Researcher: The target is a ubiquitin-like domain-containing protein from Bilateria, possibly just one domain of it, and the binder is a 68-residue helical minibinder.

Target: QINLKLILVSGKTKEFLFYPSDCVGVITQHVYENWPSGWSDEVLPPRNILRLIYQGRFLHGNVTLGALHLHPGSTTVMHLVMREQLPEPNYQGLV

Starting design: SDLKEKIRPLFEKFKKLRKSGGSDSSADEAFEQIFEALQEVLKEAFEDEEAMERYFTQFLDKAFEKDD

In silico complex, binder last:
């Protein structure tokens, strides 16, 4: 099994175990359904979509952990973000 | 404008690191350092974690947009 350490933008972390055959879509759904109690400060509106970031890239839902050549028995860090599929984001002045 | 000035160097570092194509553990550490610095900037600029999350996602969307 592969140990994923997921990090939120807040800095909170949680580790999950998955199989190499698990794809990103299965992983994000599992995390959504098993939301850690320590993460309860964060609101999960029904429209949010969980995405995984690995090595500075968003992972597509069909990508498996095996396709990323991750090592069983070692811990791999990924960032978990909530991304709405709404019109263009409205935020202050980036770029 | 203060947020923009703090974010710009992180954005440039992120894009450079992605272009270098590092996939080893040292590249992972470099990405984590950028994300940690970004999280600190966002924590100071926003009190709401949802706003931080949206900005963080927009940062990544811009970094990925069409160029890479």
């Amino acid at each position: 099994q592969i140990n994923l350490k997921l990090i939120l933008v807040s800095g909170k972390t949680k580790e999950f175990l998955f199989y190499p055959s698990d794809c990103v879509g299965v992983i994000t759904q599992h995390v959504y359904e098993n939301w850690p109690s320590g993460w309860s400060d964060e609101v999960l509106p029904p429209r949010n979509i969980l995405r995984l970031i690995y090595q500075g890239r968003f992972l597509h839902g069909n990508v498996t952990l095996g396709a990323l050549h991750l090592h069983p028995g070692s811990t791999t860090v990924m960032h978990l973000v909530m991304r709405e599929q709404l019109p263009e984001p409205n935020y202050q002045g980036l770029v | 404008s203060d947020l923009k000035e703090k974010i710009r160097p992180l954005f440039e570092k992120f894009k450079k690191l992605r272009k270098s194509g590092g996939s080893d553990s040292s590249a992972d550490e470099a990405f984590e350092q950028i994300f940690e610095a970004l999280q600190e900037v966002l924590k100071e600029a926003f009190e709401d974690e949802e706003a931080m999350e949206r900005y963080f996602t927009q940062f990544l969307d811009k970094a990925f947009e069409k160029d890479d």

How does this design sit on the target?

Modeller: It has no reliably predicted placement. The structures, and every gain, loss or tie we discuss, are computational estimates rather than measurements. Each trial edits the parent, meaning the best design so far, and is compared with it.

Researcher: Is E53N, in the binder's third helix, predicted to be worth pursuing for binding?

Modeller: Yes, it is predicted to bind better, and it becomes the parent. N53 rests against target M82 and hydrogen-bonds to its backbone. An amide can donate a hydrogen bond, which glutamate normally cannot, and that may help settle the binder. With no dependable earlier pose, I can't compare contacts directly.

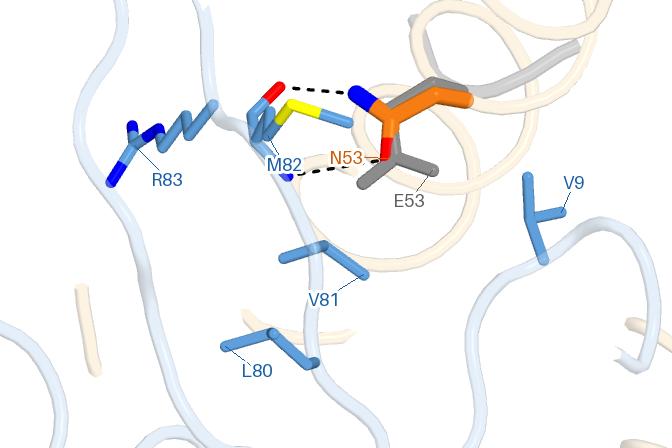
E53N beside target V9, V81 and M82, with the old side chain gray, the new one orange and target residues blue. Here and below, any dashes link polar atoms that lie close in one sampled model; the discussion ignores those that don't recur across predictions.

Researcher: Is F31L, in the second helix, predicted to improve on the parent?

Modeller: No, it is a predicted step backward, so F31 stays. Its ring lies against target Q55 and G56, whereas the leucine variant has no trustworthy placement. Glycine leaves backbone exposed, and a flat ring probably covers it better than a smaller, branched side chain.

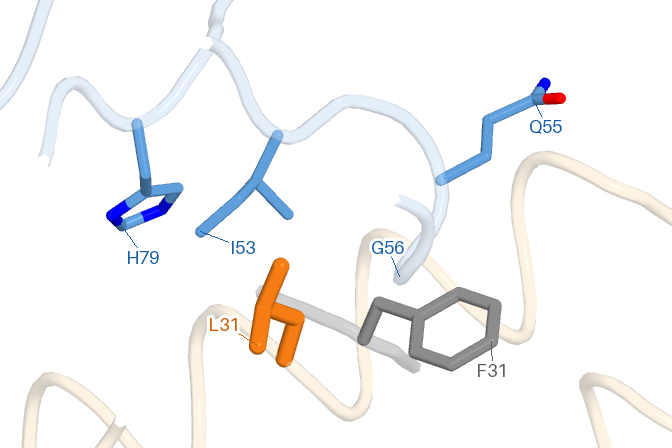
F31L laid onto the earlier design's pose, with target I53, Q55, G56 and H79.

Researcher: Might Q39E, also in the second helix, be expected to bind more poorly?

Modeller: Yes, much poorer binding is expected, and Q39 stays. It hydrogen-bonds to the backbone of target L8 and touches V9; with glutamate, the pose becomes uncertain. The shapes are nearly identical, so the likely cost is swapping a hydrogen-bond donor for a negative charge next to that backbone.

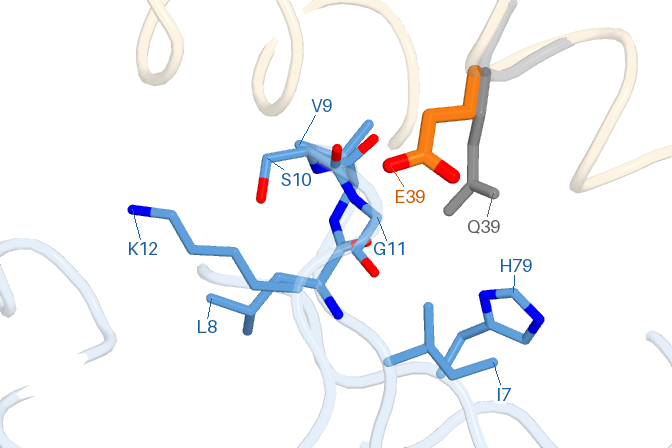
Q39E laid onto the earlier design's pose, with target L8, V9 and S10.

Researcher: Would E32D, on the same helix, change the predicted binding?

Modeller: Yes, it should bind more weakly, so the parent keeps E32. That glutamate leans on target H79 and hydrogen-bonds to it, while the aspartate variant has no reliable pose. Aspartate keeps the charge but is a carbon shorter, and may not reach the histidine.

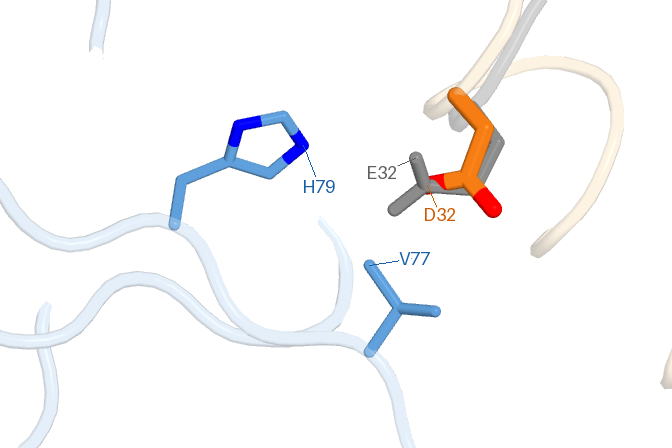
E32D with target V77 and H79.

Researcher: What's the likely effect of R18K, in the first helix?

Modeller: Likely a loss in binding, so R18 stays. It hydrogen-bonds to the backbone of target G56, despite the nearby positive charge of target R57. Lysine makes no lasting contact, and binder E49 also loses its hydrogen bond to target S10. Arginine's longer reach and broad hydrogen-bonding tip seem to matter more than charge alone.

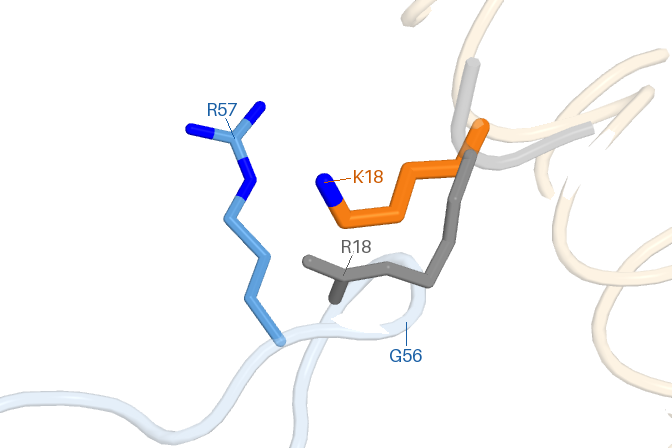
R18K with target G56 and R57.

Researcher: Is L60V, in the third helix, worth pursuing for predicted binding?

Modeller: Yes, it is predicted to bind far better and becomes the parent. Both side chains nestle against target I53 and F58, so the differences lie elsewhere. Binder F56 now meets target H79, and binder T57 meets target F58. Meanwhile binder F64 loses its packing against target G56 and R57, and binder E49 its bond to target S10. The smaller valine may let the helix settle more snugly on the target's strands.

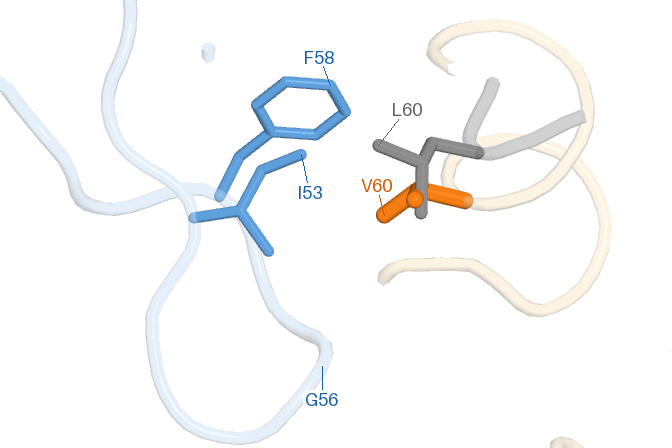
L60V with target I53, G56 and F58.

Researcher: Are D24S, in a binder loop, and E32I together a predicted improvement?

Modeller: No, they are a large predicted step backward, and neither is kept. D24 only grazes target Q55, and serine has no steady partner. E32 touches target V77 and H79, hydrogen-bonding to the histidine; isoleucine keeps only V77. Losing H79 would fit the E32D result, but the two edits can't be separated here.

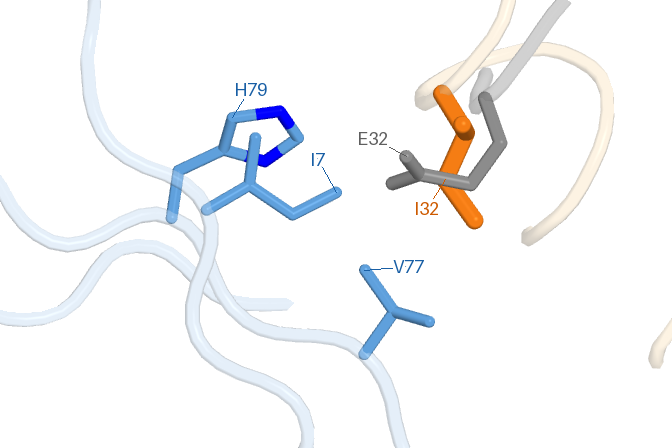
E32I with target I7, V77 and H79.

Researcher: Might G22Q, in that loop, with E49T, in the third helix, be expected to bind more poorly?

Modeller: No, this pair should bind better, and both edits enter the parent. G22 brushes target Q55, while Q22 holds no steady contact. Binder position 49 skims target V9, S10 and E42 before and after, and binder E50 gains contact with target P45. Removing a negative charge near target E42 could help, but the contacts don't explain the gain or single out either edit.

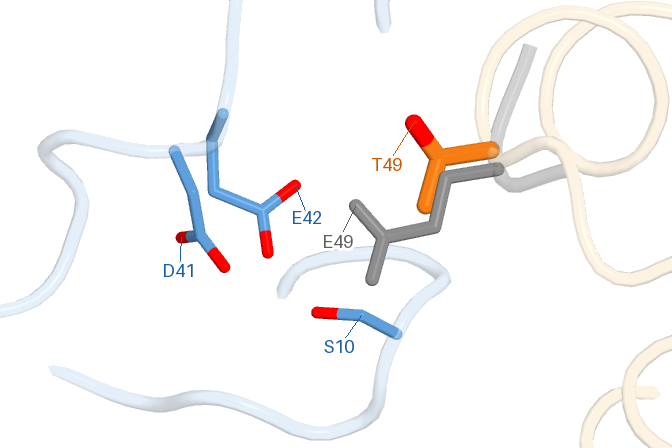
E49T with target S10, D41 and E42.

Researcher: Would D24H with N53W leave the predicted binding any different?

Modeller: Yes, far weaker in the prediction, so both are dropped. The parent's D24 just reaches target Q55, while its N53 fits against target V9 and M82 and bonds to the M82 backbone. The variant cannot be placed with confidence. Tryptophan may be too bulky for that spot, though the histidine could contribute too.

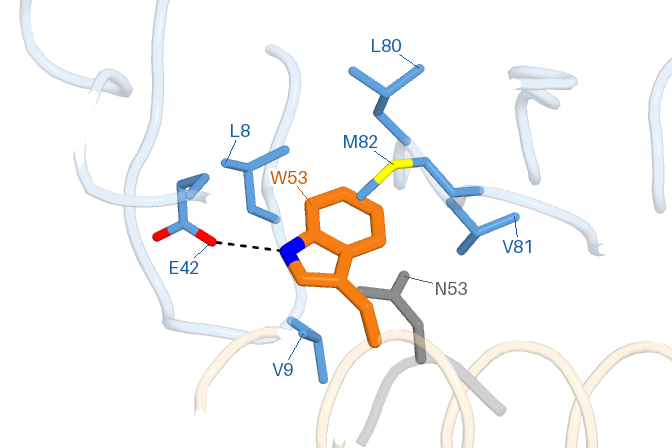
N53W with target V9, E42, V81 and M82.

Researcher: What's the likely effect of M52Q, in the third helix?

Modeller: Likely weaker binding, so M52 stays. Methionine packs against target V9, which glutamine hardly reaches. The two are similar in length, suggesting that the valine prefers a nonpolar neighbour to an amide.

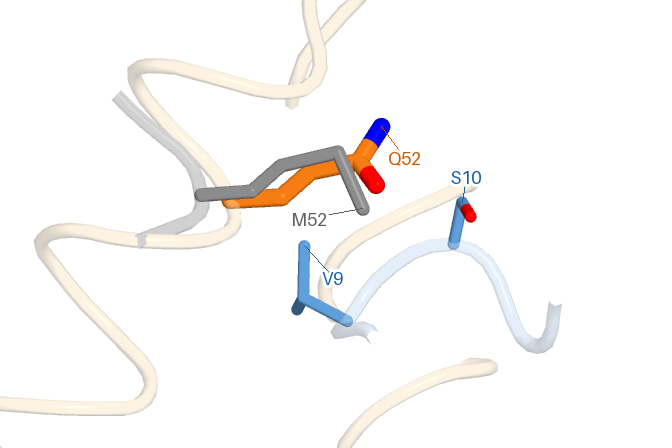
M52Q with target V9 and S10.

Researcher: Are D61L and F64Y, late in the third helix, predicted to be worth pursuing together?

Modeller: Yes, they are predicted to bind better, and both join the parent. Binder position 61 trades a salt bridge with target R83 for nonpolar contact with target F58. Binder F64 only skims target R57, whereas tyrosine lies against it and hydrogen-bonds to the backbone of target F58. Binder E50 loses its contact with target P45. The added packing and hydrogen bond plausibly outweigh the losses, though neither edit can take sole credit.

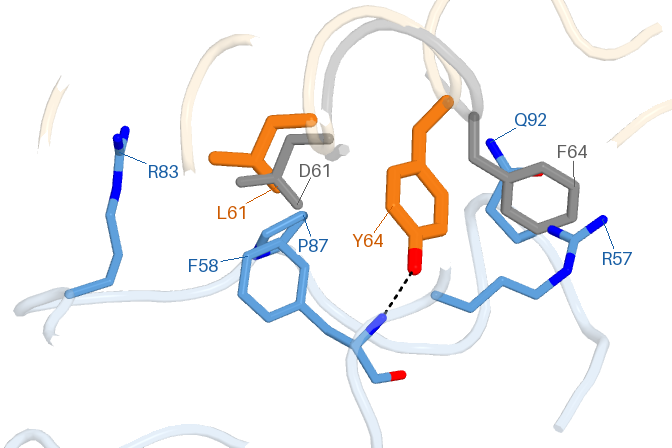
D61L and F64Y with target R57, F58 and R83.

Researcher: Is D24W alone predicted to improve on the parent?

Modeller: No, it is a large predicted step backward, and D24 stays. Where aspartate grazes target Q55, tryptophan presses against target Y54, R57, L59 and L68, but with the binder in a different pose. The big ring may find its new patch at the expense of the established interface.

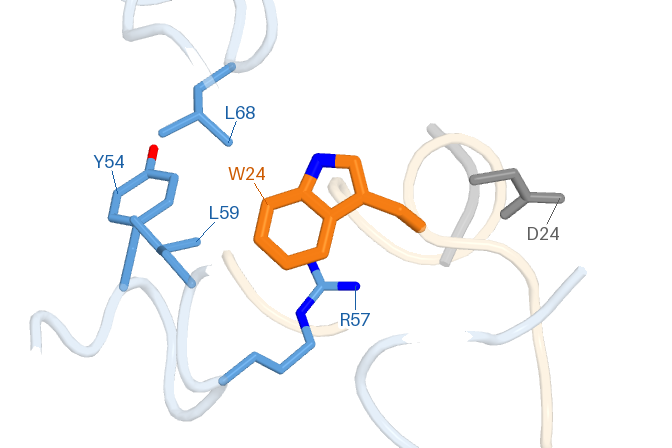
D24W with target Y54, R57, L59 and L68, the old binder laid onto the new pose.

Researcher: Might T49I with T57E, both in the third helix, be expected to bind more poorly?

Modeller: Yes, poorer binding is expected, so the parent stands. Isoleucine makes firmer contact with target V9 and S10 than T49 does. T57 sits against target F58, V81 and R83, hydrogen-bonding to R83. Glutamate still touches F58 and R83 and forms salt bridges with target R51 and R83, but gives up V81. That loss may matter, though the contacts look largely favorable and don't settle which edit is responsible.

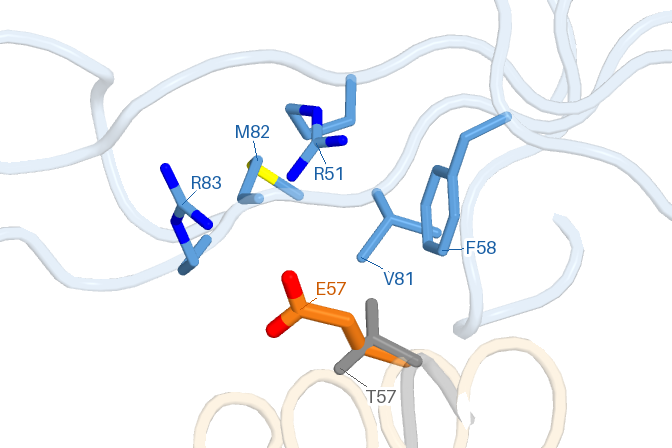
T57E with target R51, F58, V81 and R83.

Researcher: Would T57V by itself alter the predicted binding?

Modeller: Yes, it should bind far more weakly, and T57 stays. Valine has threonine's shape without the hydroxyl, so the bond to target R83 disappears, and it only brushes target V9, I53, V81 and Q85. The pose shifts. Binder F31, F35 and E50 pick up target R57, Q55 and V9 respectively, but binder R18 loses target G56 and R57. I infer that the hydroxyl helps hold the binder in register.

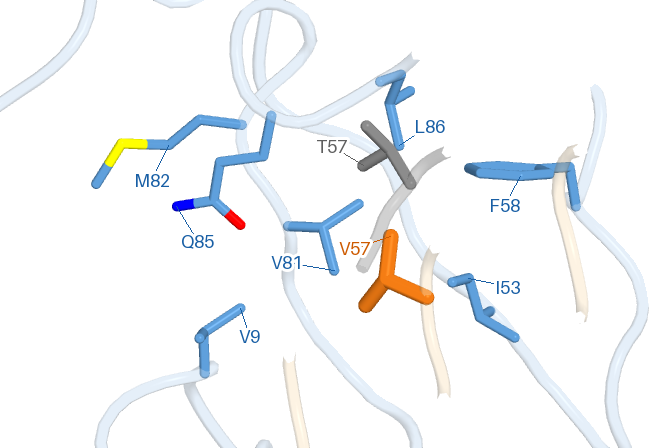
T57V with target V9, I53, F58, V81 and Q85.

Researcher: What's the likely effect of Y64W?

Modeller: Likely a large loss in binding, so Y64 stays. Tryptophan still lies against target R57, but its hydrogen bond goes to the backbone of target G56 instead of F58. It also packs against G56, and binder R18 loses its hold on both G56 and R57. The larger ring appears to compete with the binder's own arginine.

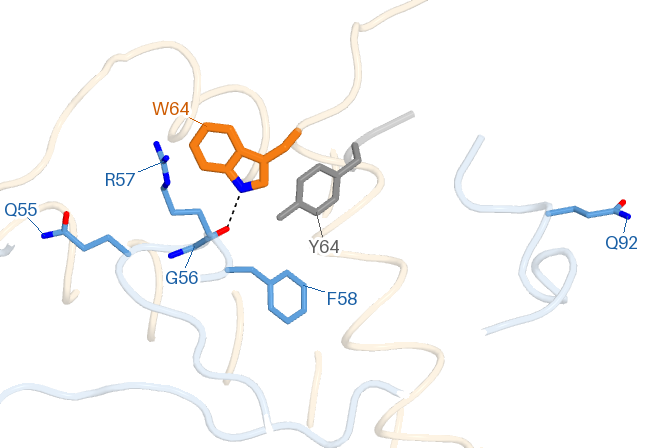
Y64W with target G56, R57 and F58.

Researcher: Is F35L, in the second helix, with Y64D predicted to be worth pursuing?

Modeller: No, the pair is predicted to bind far worse and is dropped. F35 spans target I53, G56 and H79, while leucine reaches only H79. Aspartate scarcely touches target R57, despite their opposite charges, and lacks tyrosine's bond to the target F58 backbone. Binder Q58 gains target P87, but binder T57 loses target V81. Either missing ring could account for the drop.

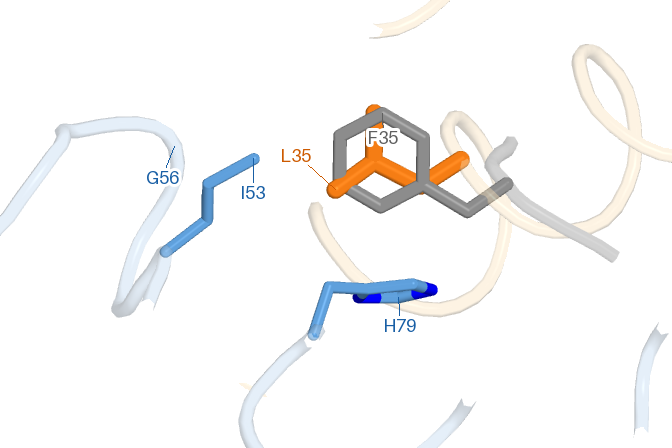
F35L with target I53, G56 and H79.

Researcher: Are D28Q and K43L, both in the second helix, a predicted improvement?

Modeller: No, they are a predicted step backward, and neither is kept. D28 hydrogen-bonds to target Q55. Glutamine instead packs against target Y54 and Q55 and bonds to the backbones of target Q55 and V77. Binder position 43 only brushes target S10 either way. Binder T57 loses target V81, so the local gains may disturb the fit elsewhere, but the cause is unclear.

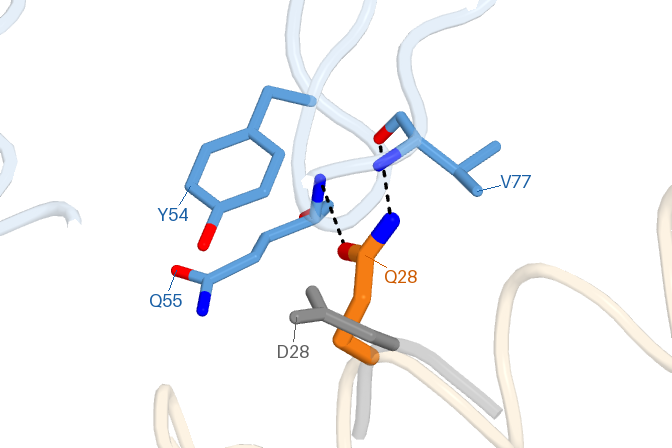
D28Q with target Y54, Q55 and V77.

Researcher: Which design comes out best overall?

Modeller: The one carrying G22Q, E49T, E53N, L60V, D61L and F64Y. It is predicted to bind far better than the start, with a confidently modelled interface.

Its sequence: SDLKEKIRPLFEKFKKLRKSGQSDSSADEAFEQIFEALQEVLKEAFEDTEAMNRYFTQFVLKAYEKDD

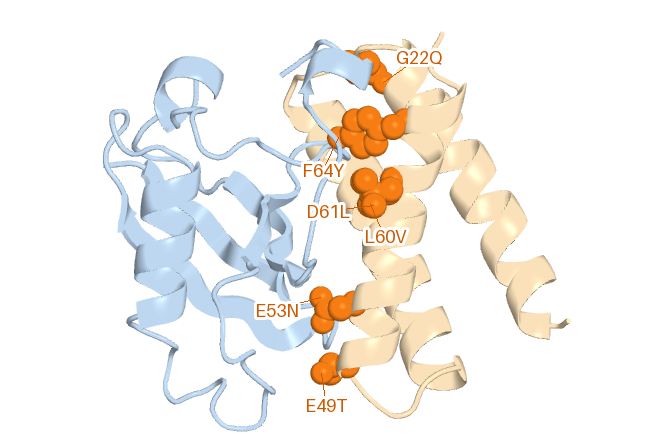
The final complex, with the target pale blue, the binder pale orange and side chains that differ from the start as orange spheres.

Researcher: What does this target want from a binder?

Modeller: The predictions favor nonpolar cover over target V9, I53, G56, F58, H79 and V81. On the binder, that means aromatic rings at F31 and F35, supported by F14 and F56, with methionine at 52 and a compact valine at 60. Leucine at 61 and tyrosine at 64 are favored as a pair.

They also favor well-placed hydrogen bonds, many to the target's backbone: binder R18 to G56, Q39 to L8 and V9, N53 to M82, and Y64 to F58. Binder T57 supplies a hydroxyl for target R83, and binder D28 bonds to target Q55. Glutamate is preferred to aspartate at binder position 32, apparently to reach target H79.

They disfavor tryptophan at binder positions 24 and 64, glutamine at 52, and the look-alike swaps R18K, F31L, Q39E and T57V. Extra contacts or salt bridges are no guarantee of better predicted binding, particularly when existing contacts are lost to make them.